Designing a minibinder for an archaeal phosphopantetheine adenylyltransferase

A glutamate stood out at this site on phosphopantetheine adenylyltransferase from a Nitrososphaeria archaeon, its negative charge lying beside a nonpolar patch of valine, proline, alanine and phenylalanine. An 83-residue minibinder was modelled against this surface. All structures and changes in binding described here were computed from predicted interfaces, not measured.

Target sequence: MYAVDFEEELKTPLPAERKYNRVCLGGTFDVIHYGHLALLLTAFRNGKKVTIGVTSDEFAKKLGKTHDVKPYNERISNLKKILEKYGWIDDATIVKLDDPYGPAVTDAIMEAIVVSPFTAFRALEINTIRAESLMKPLDVIECPLILAEDGKPISSSRIIKGEVTPEGRLVRS

Starting binder: MRKTGPAKEIAFVINVNEEDREKMKELLKEIIEKTKDEEVREEAKEILKEVEESGEEYALVVFYFLDGSIELFFFPAEYEGDN

In silico complex, binder last:
Amino acid sequence: MYAVDFEEELKTPLPAERKYNRVCLGGTFDVIHYGHLALLLTAFRNGKKVTIGVTSDEFAKKLGKTHDVKPYNERISNLKKILEKYGWIDDATIVKLDDPYGPAVTDAIMEAIVVSPFTAFRALEINTIRAESLMKPLDVIECPLILAEDGKPISSSRIIKGEVTPEGRLVRS
Amino acid sequence: MRKTGPAKEIAFVINVNEEDREKMKELLKEIIEKTKDEEVREEAKEILKEVEESGEEYALVVFYFLDGSIELFFFPAEYEGDN
């Protein structure tokens, strides 16, 4: 989905009825962009309550994101501003992640997880671990990739390099 | 955004060796044979051709939905993201 088309989705009110009571998603949320907003919007469209896992500084280092990663408290503060802007804050629970799975493998109340194509393999790993603990597998909800003007996905790396804006516009050279 | 509900099944393959490359090709051939959607069939055929002709490492992700629809995502392995 191109970023310009996704902007229209952000204006659409959340549905009154949602299939799940509790949905989860995770990420680092370093430089928040339309790809992150797509994860959040997908979660709030499907879940009455959303648990958002945010990687700790130490776990982010293990993931190889040690350069340019803002401190956890700054990442949380920026995420909360986004949640307030779209009216999602009252239905959000933010938890710190020290591992790739967090509440997705520990909390039996979790019903679904939102993934992108890049992170879909995590849902497979999570459901294997949940089965080992005799928990119901999570339903897996796809979030579309949000494409910049050049047809490539928006990413924090591209924004930090000055190639694209968080809204998927190419930076003029 | 499409509201097709949760994925019924997900297949995820990276062609890092010949065995996984063969798994990727078999998955694509199965999709080509079984899908009722001509756009999906043509996309799967194009991906299969690229996998057969290239030595590059790719990731293939397939979402299967309850309504019988399929979505294919095919990208270089270095595009792996963090959740």

The glutamate was target E142, and the patch comprised V115, P117, F118, A120 and F121. The binder covered them with three strands, while loops at both ends of its chain reached further across the target. A script chose the substitutions, all in the binder, and each mutant was compared with the parent sequence, meaning the best design up to that point.

1. F12Y and V61F were made together. Binder F12, on the first strand, lay against target F121, while V61, on the second, only grazed target P117 and A120. The pair was computed to be unfavorable and was dropped. The mutant could not be placed reliably on the target. Either the added hydroxyl or the bulkier side chain at 61 may have disturbed the fit, but their effects were not separated.

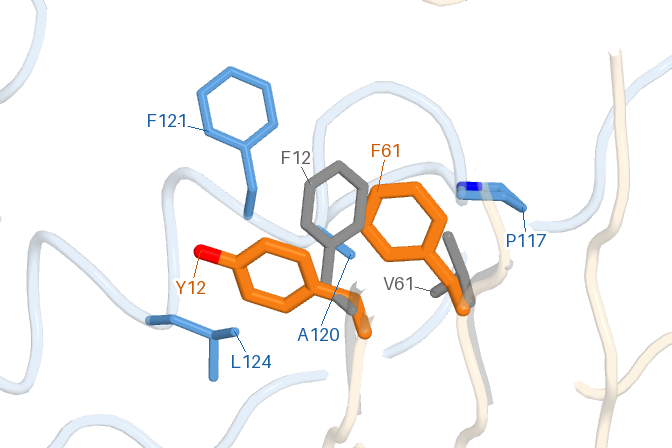
F12Y and V61F overlaid on the parent pose, with old side chains in gray, new ones in orange and target P117, A120, F121 and L124 in blue. In every panel, a dashed line is a polar contact in that particular model; a bond that most other predictions lack is treated as absent in the text.

2. F63R replaced a second-strand ring that rested on target V115, P117, A120 and E142. The predicted effect was strongly negative, so F63 stayed. No dependable binding arrangement emerged. Although arginine can pair with glutamate, here it probably brought a charge into a largely nonpolar contact, where shedding water would be costly.

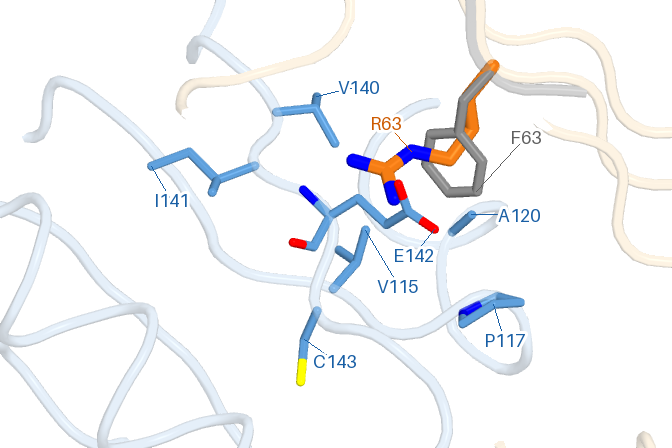
F63R overlaid on the parent pose, beside target V115, P117, A120 and E142.

3. G81E added a side chain in the binder's C-terminal loop, where glycine had just brushed target F118. Predicted binding was essentially unchanged, and the substitution was not kept. E81 leaned on F118, binder E80 hydrogen-bonded to target T66, and binder D82 met target S155 and the S156 backbone, while binder F65 lost its packing on target E142. New contacts on a flexible loop may do little more than repay the cost of holding it still.

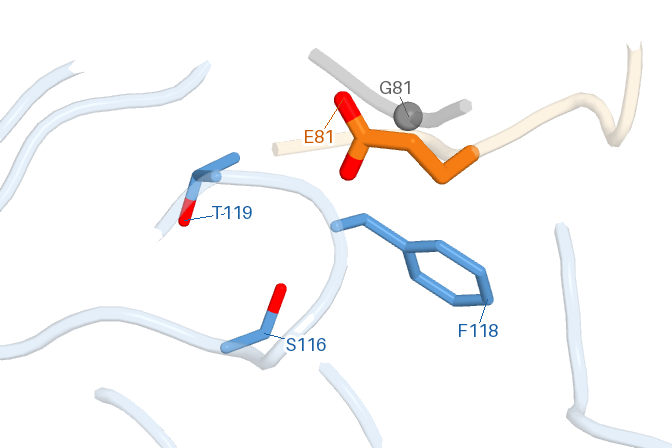
G81E with target S116, F118 and T119.

4. F73W was combined with N83L. On the third strand, F73 touched target P117, E142 and L145, while the terminal N83 lay on target T119 and shared a backbone hydrogen bond with target G27. This mutant was computed to be highly unfavorable and was discarded. Its position on the target was uncertain. Tryptophan may have been too large, although leucine could also have contributed.

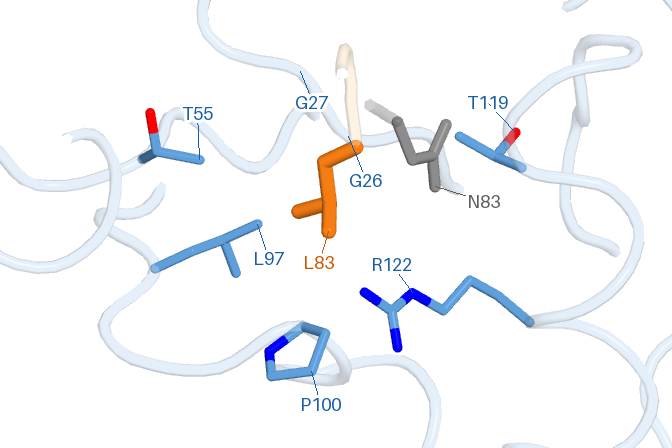
N83L with target G26, G27, T119 and R122.

5. R2Y and N83H altered opposite ends of the binder. R2 had no consistent partner, whereas N83 contacted target G27 and T119. The predicted effect was positive, and both entered the parent sequence. Y2 settled against target M1 and P144 and hydrogen-bonded to target T42, as the binder's own M1 lost several contacts. H83 lay against target S116, F118 and T119, and binder E80 and D82 gained the contacts seen in mutant 3. Better anchoring of the N-terminus is a plausible reason, but neither substitution was tested alone.

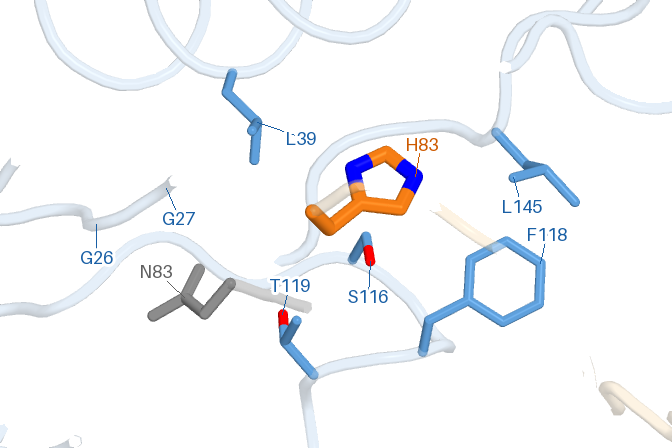
N83H with target G27, S116, F118 and T119.

6. E80N removed the charge from a loop residue that hydrogen-bonded to target T66. The computed effect was neutral, leaving the parent sequence as it was. N80 rested on target F121 instead, and binder D82 let go of target S155 and S156. The gain and losses may have roughly cancelled.

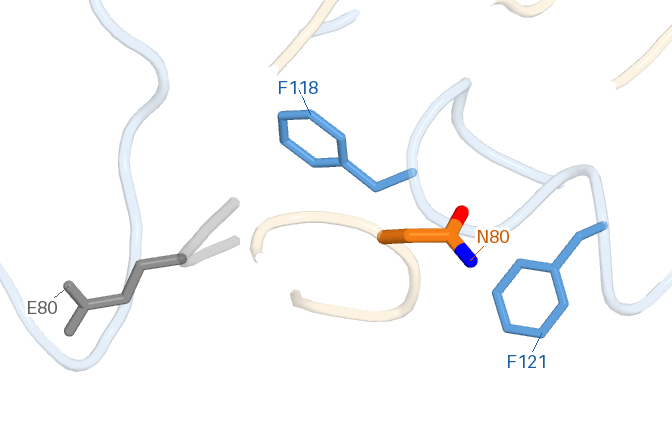
E80N near target F118 and F121, with the parent overlaid on the mutant pose.

7. E71N and F73W both fell on the third strand. E71 sat near the like charge of target E142, and F73 lay across target P117, E142 and L145. Together they had a large negative predicted effect and were rejected. No trustworthy placement was found. Removing a repulsion would ordinarily help, and mutant 4 also contained F73W, so suspicion falls on the larger ring, though it was never tried by itself.

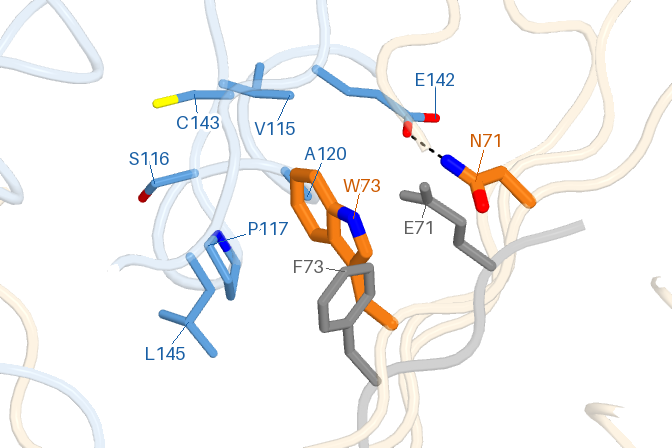
E71N and F73W with target P117, E142 and L145.

8. F12V shrank the first-strand residue that touched target F121. It was computed to be favorable and was carried forward. V12 fitted against target A120 and L124 as well as F121, although binder M1 lost touch with target M1. A compact, beta-branched side chain suits a strand and probably nestled more closely against this target helix. A smaller residue can therefore reach more neighbors.

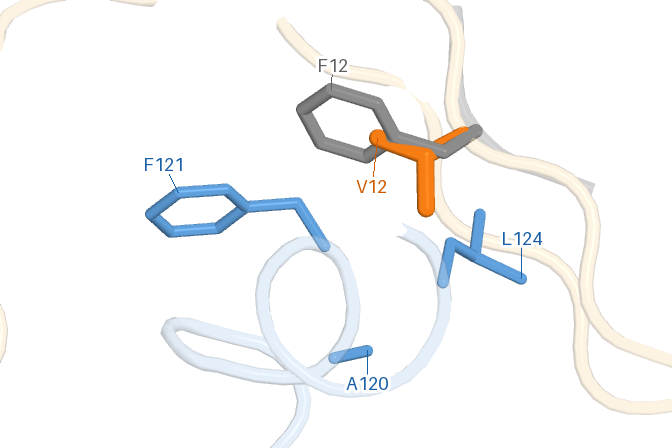
F12V with target A120, F121 and L124.

9. I10V trimmed a methyl group from the first-strand residue lying on target V140. The predicted effect was negative, and the parent sequence kept I10. V10 still touched V140, so the contacts did not explain the loss.

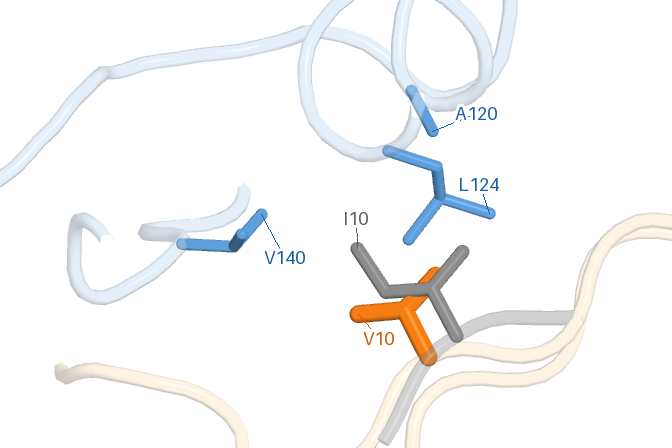
I10V with target A120, L124 and V140.

10. F73Y added a hydroxyl to the ring covering target P117, E142 and L145. The prediction hardly moved, and F73 was retained. Y73 preserved those contacts and hydrogen-bonded to E142. Such a bond replaces bonds that both groups could make with water, which may be why it brought no clear benefit.

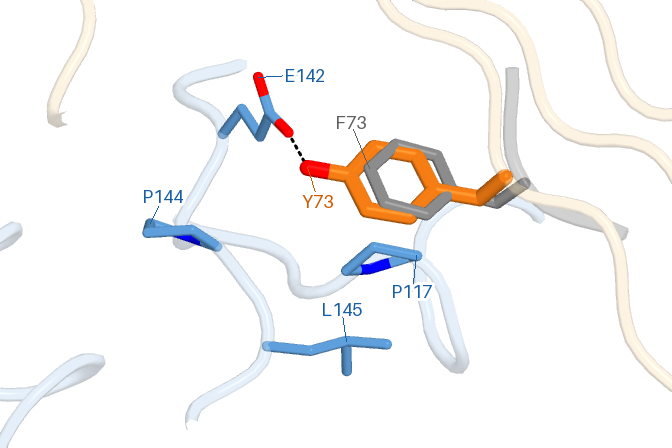
F73Y with target P117, E142, P144 and L145.

11. F65Y was paired with H83D. F65, on the second strand, made only glancing contact with target E142, and H83 now lay on target G27 and T119. The combination was computed to be favorable and became the parent sequence. Y65 hydrogen-bonded to E142, while D83 formed a salt bridge with target K65 and a hydrogen bond from its backbone to target H36. Both found complementary polar partners, so either or both could account for the gain.

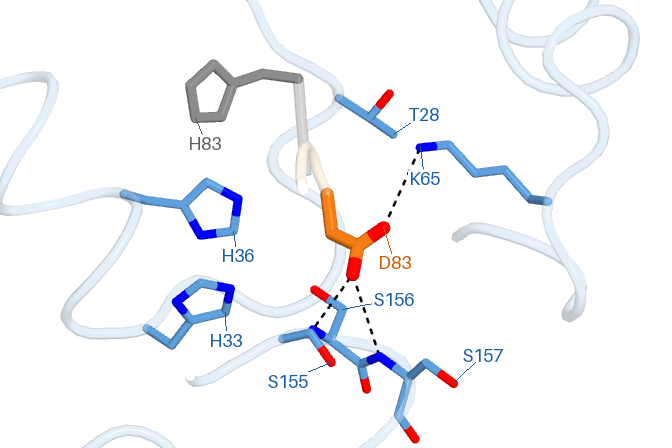
H83D near target H33, H36, K65 and S156, with the parent overlaid on the mutant pose.

12. G81N and D82T changed adjacent loop residues. G81 skimmed target F118, and D82 had no stable contact at this stage. Modelled binding stayed about level, and neither was adopted. N81 found no regular partner and T82 only grazed target S155 and S156, suggesting that these side chains mattered little in that arrangement.

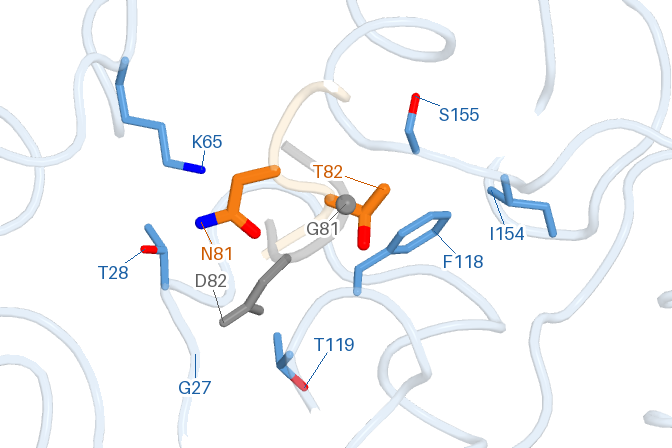
G81N and D82T with target K65, F118, T119 and S155.

13. F63L put a smaller nonpolar residue in place of the ring on target V115, P117 and E142. This was computed to be very unfavorable, and F63 remained. The mutant had no well-defined position on the target. Taken with F63R, the result suggests that nonpolar character alone was insufficient, and that the ring's size and flat shape mattered.

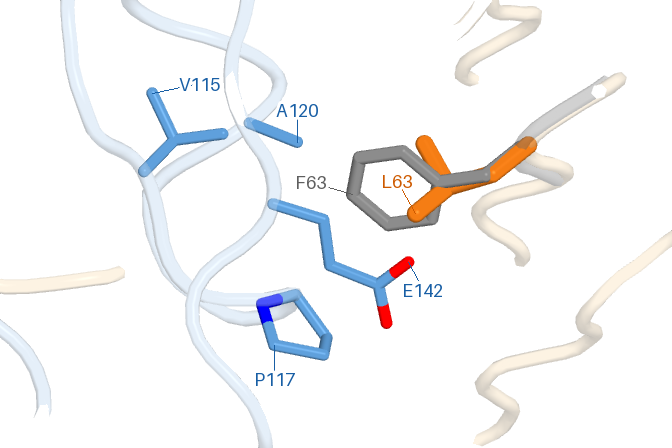
F63L overlaid on the parent pose, beside target V115, P117, A120 and E142.

14. Y2I and I10V were introduced together. Y2 touched target M1, F6, E9, T42 and P144, with hydrogen bonds to T42 and the backbone of target A38. I10 now contacted target A120, L124 and V140. The predicted effect was positive, and both were kept. I2 gave up the hydrogen bonds but held the same packing partners and added target R45, while V10 retained only V140. The backbones of binder K3 and G5 bonded to target N46, and K3 also lay against target E142. Since I10V alone had been computed to be unfavorable, Y2I probably drove the gain by reseating the N-terminal loop, although that earlier test used a different parent sequence.

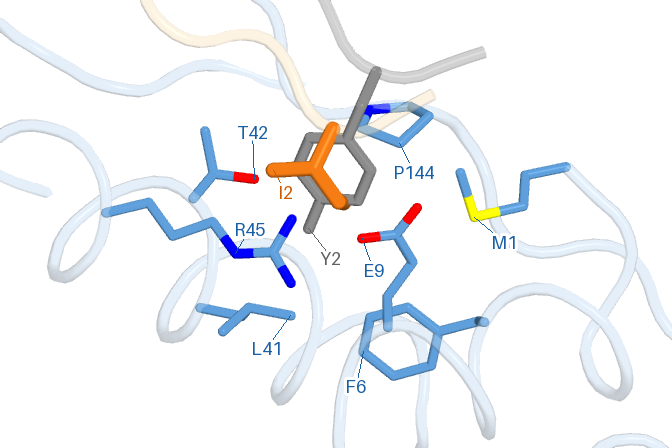
Y2I with target M1, F6, E9, T42, R45 and P144.

15. K3R and F73R placed arginines near target E142. K3 touched that glutamate and bonded through its backbone to target N46, while F73 covered target P117, E142 and L145. A strongly negative predicted effect ruled the pair out. No reliable complex was obtained. Lysine to arginine is a conservative exchange, so losing the ring at 73 is the likelier, though unproven, cause.

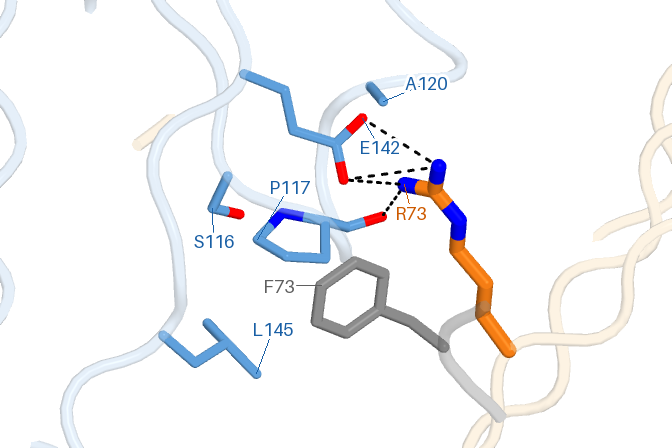
F73R with target P117, A120, E142 and L145.

16. F73Y was tried in the updated parent sequence, where F73 still met target P117, E142 and L145. It was again computed to be neutral and was left out. The hydrogen bond to E142 reappeared, and packing was added between binder F63 and target A120 and between binder E71 and target E142. Tyrosine apparently served as an equivalent ring.

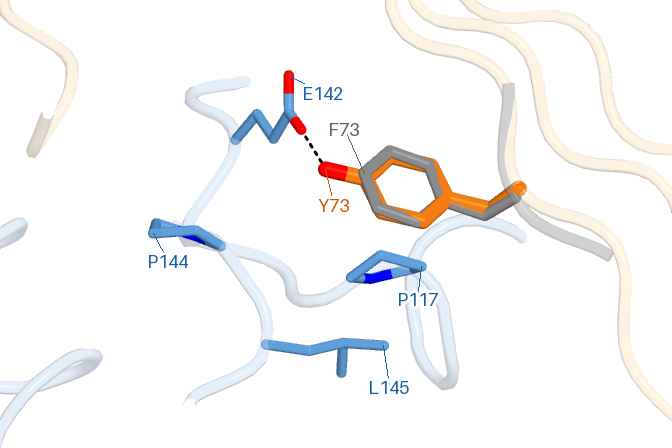
F73Y beside target P117, E142, P144 and L145.

17. E71D came with D83N. E71 lay close to the negative charge of target E142, and D83 at this point shared a backbone hydrogen bond with target T28. There was no appreciable predicted change, so the parent sequence stood. D71 touched E142 with the like charges still close, while N83 made only faint contacts, including with target G27, H36 and T119. The terminal charge thus seemed dispensable, unless E71D masked its loss.

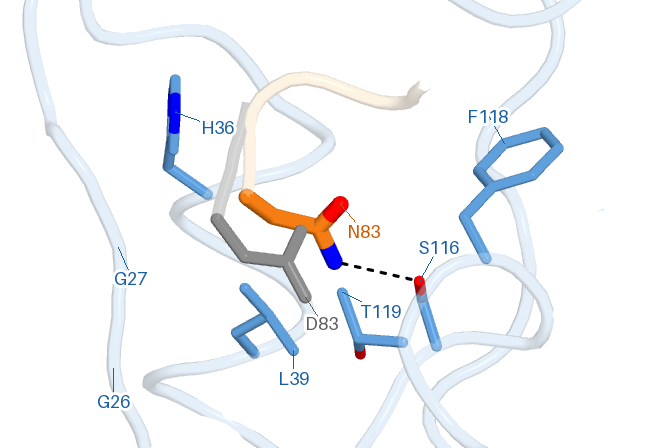
D83N with target G27, H36, L39, S116 and T119.

18. E80V replaced a loop glutamate that by now only brushed target G64 and T66. The substitution was computed to be favorable and was adopted. V80 rested on target F121, binder G81 formed a backbone-to-backbone hydrogen bond with target F118, and the backbone of binder D82 bonded to target K65. Binder F73 lost contact with target L145. Asparagine had also reached F121 without benefit, in an earlier parent sequence, so valine's nonpolar surface probably suited that ring better and helped settle the loop.

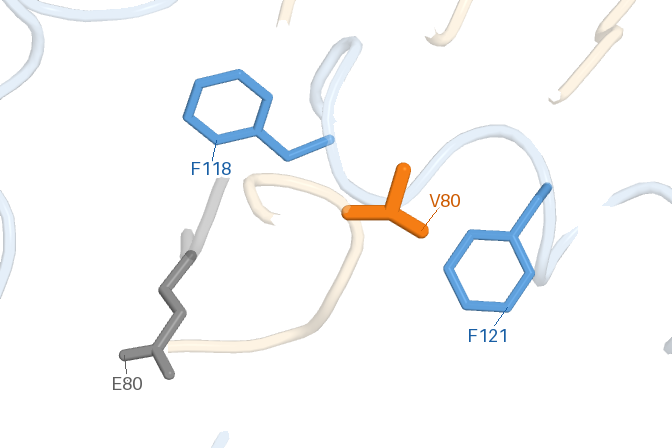
E80V near target F118 and F121, with the parent overlaid on the mutant pose.

Mutant 18 was the best design overall, differing from the start by R2I, I10V, F12V, F65Y, E80V and N83D. Its binding was computed to be far more favorable than that of the starting binder, and its interface was predicted with confidence.

Final binder: MIKTGPAKEVAVVINVNEEDREKMKELLKEIIEKTKDEEVREEAKEILKEVEESGEEYALVVFYYLDGSIELFFFPAEYVGDD

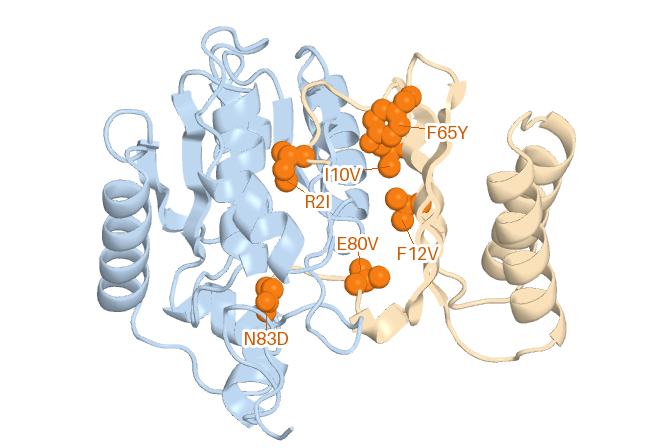
The final complex, with the target in pale blue, the binder in pale orange and side chains that differ from the start as orange spheres.

The predictions favored an aromatic core over target V115, P117, F118 and E142. Binder position 63 did best with phenylalanine, and position 73 accepted phenylalanine or tyrosine. Binder F75 and Y79 also covered this patch but were never varied. Around the core, the favored design used branched nonpolar residues: valines at 12 and 80 against target F121, and isoleucine at 2 among target F6, T42 and P144. Backbone hydrogen bonds tied the binder's end loops to target N46, V140, F118 and T28. Tyrosine at 65, facing target E142, and aspartate at 83 were favored as a pair, with their separate value unresolved.

The predictions argued against leucine or arginine at 63 and against shortening I10 by itself. They also disfavored F12Y with V61F, and the combinations that put tryptophan or arginine at 73. Extra polar contacts often made little difference, so the favored approach was to preserve the central rings and improve the nonpolar fit around them.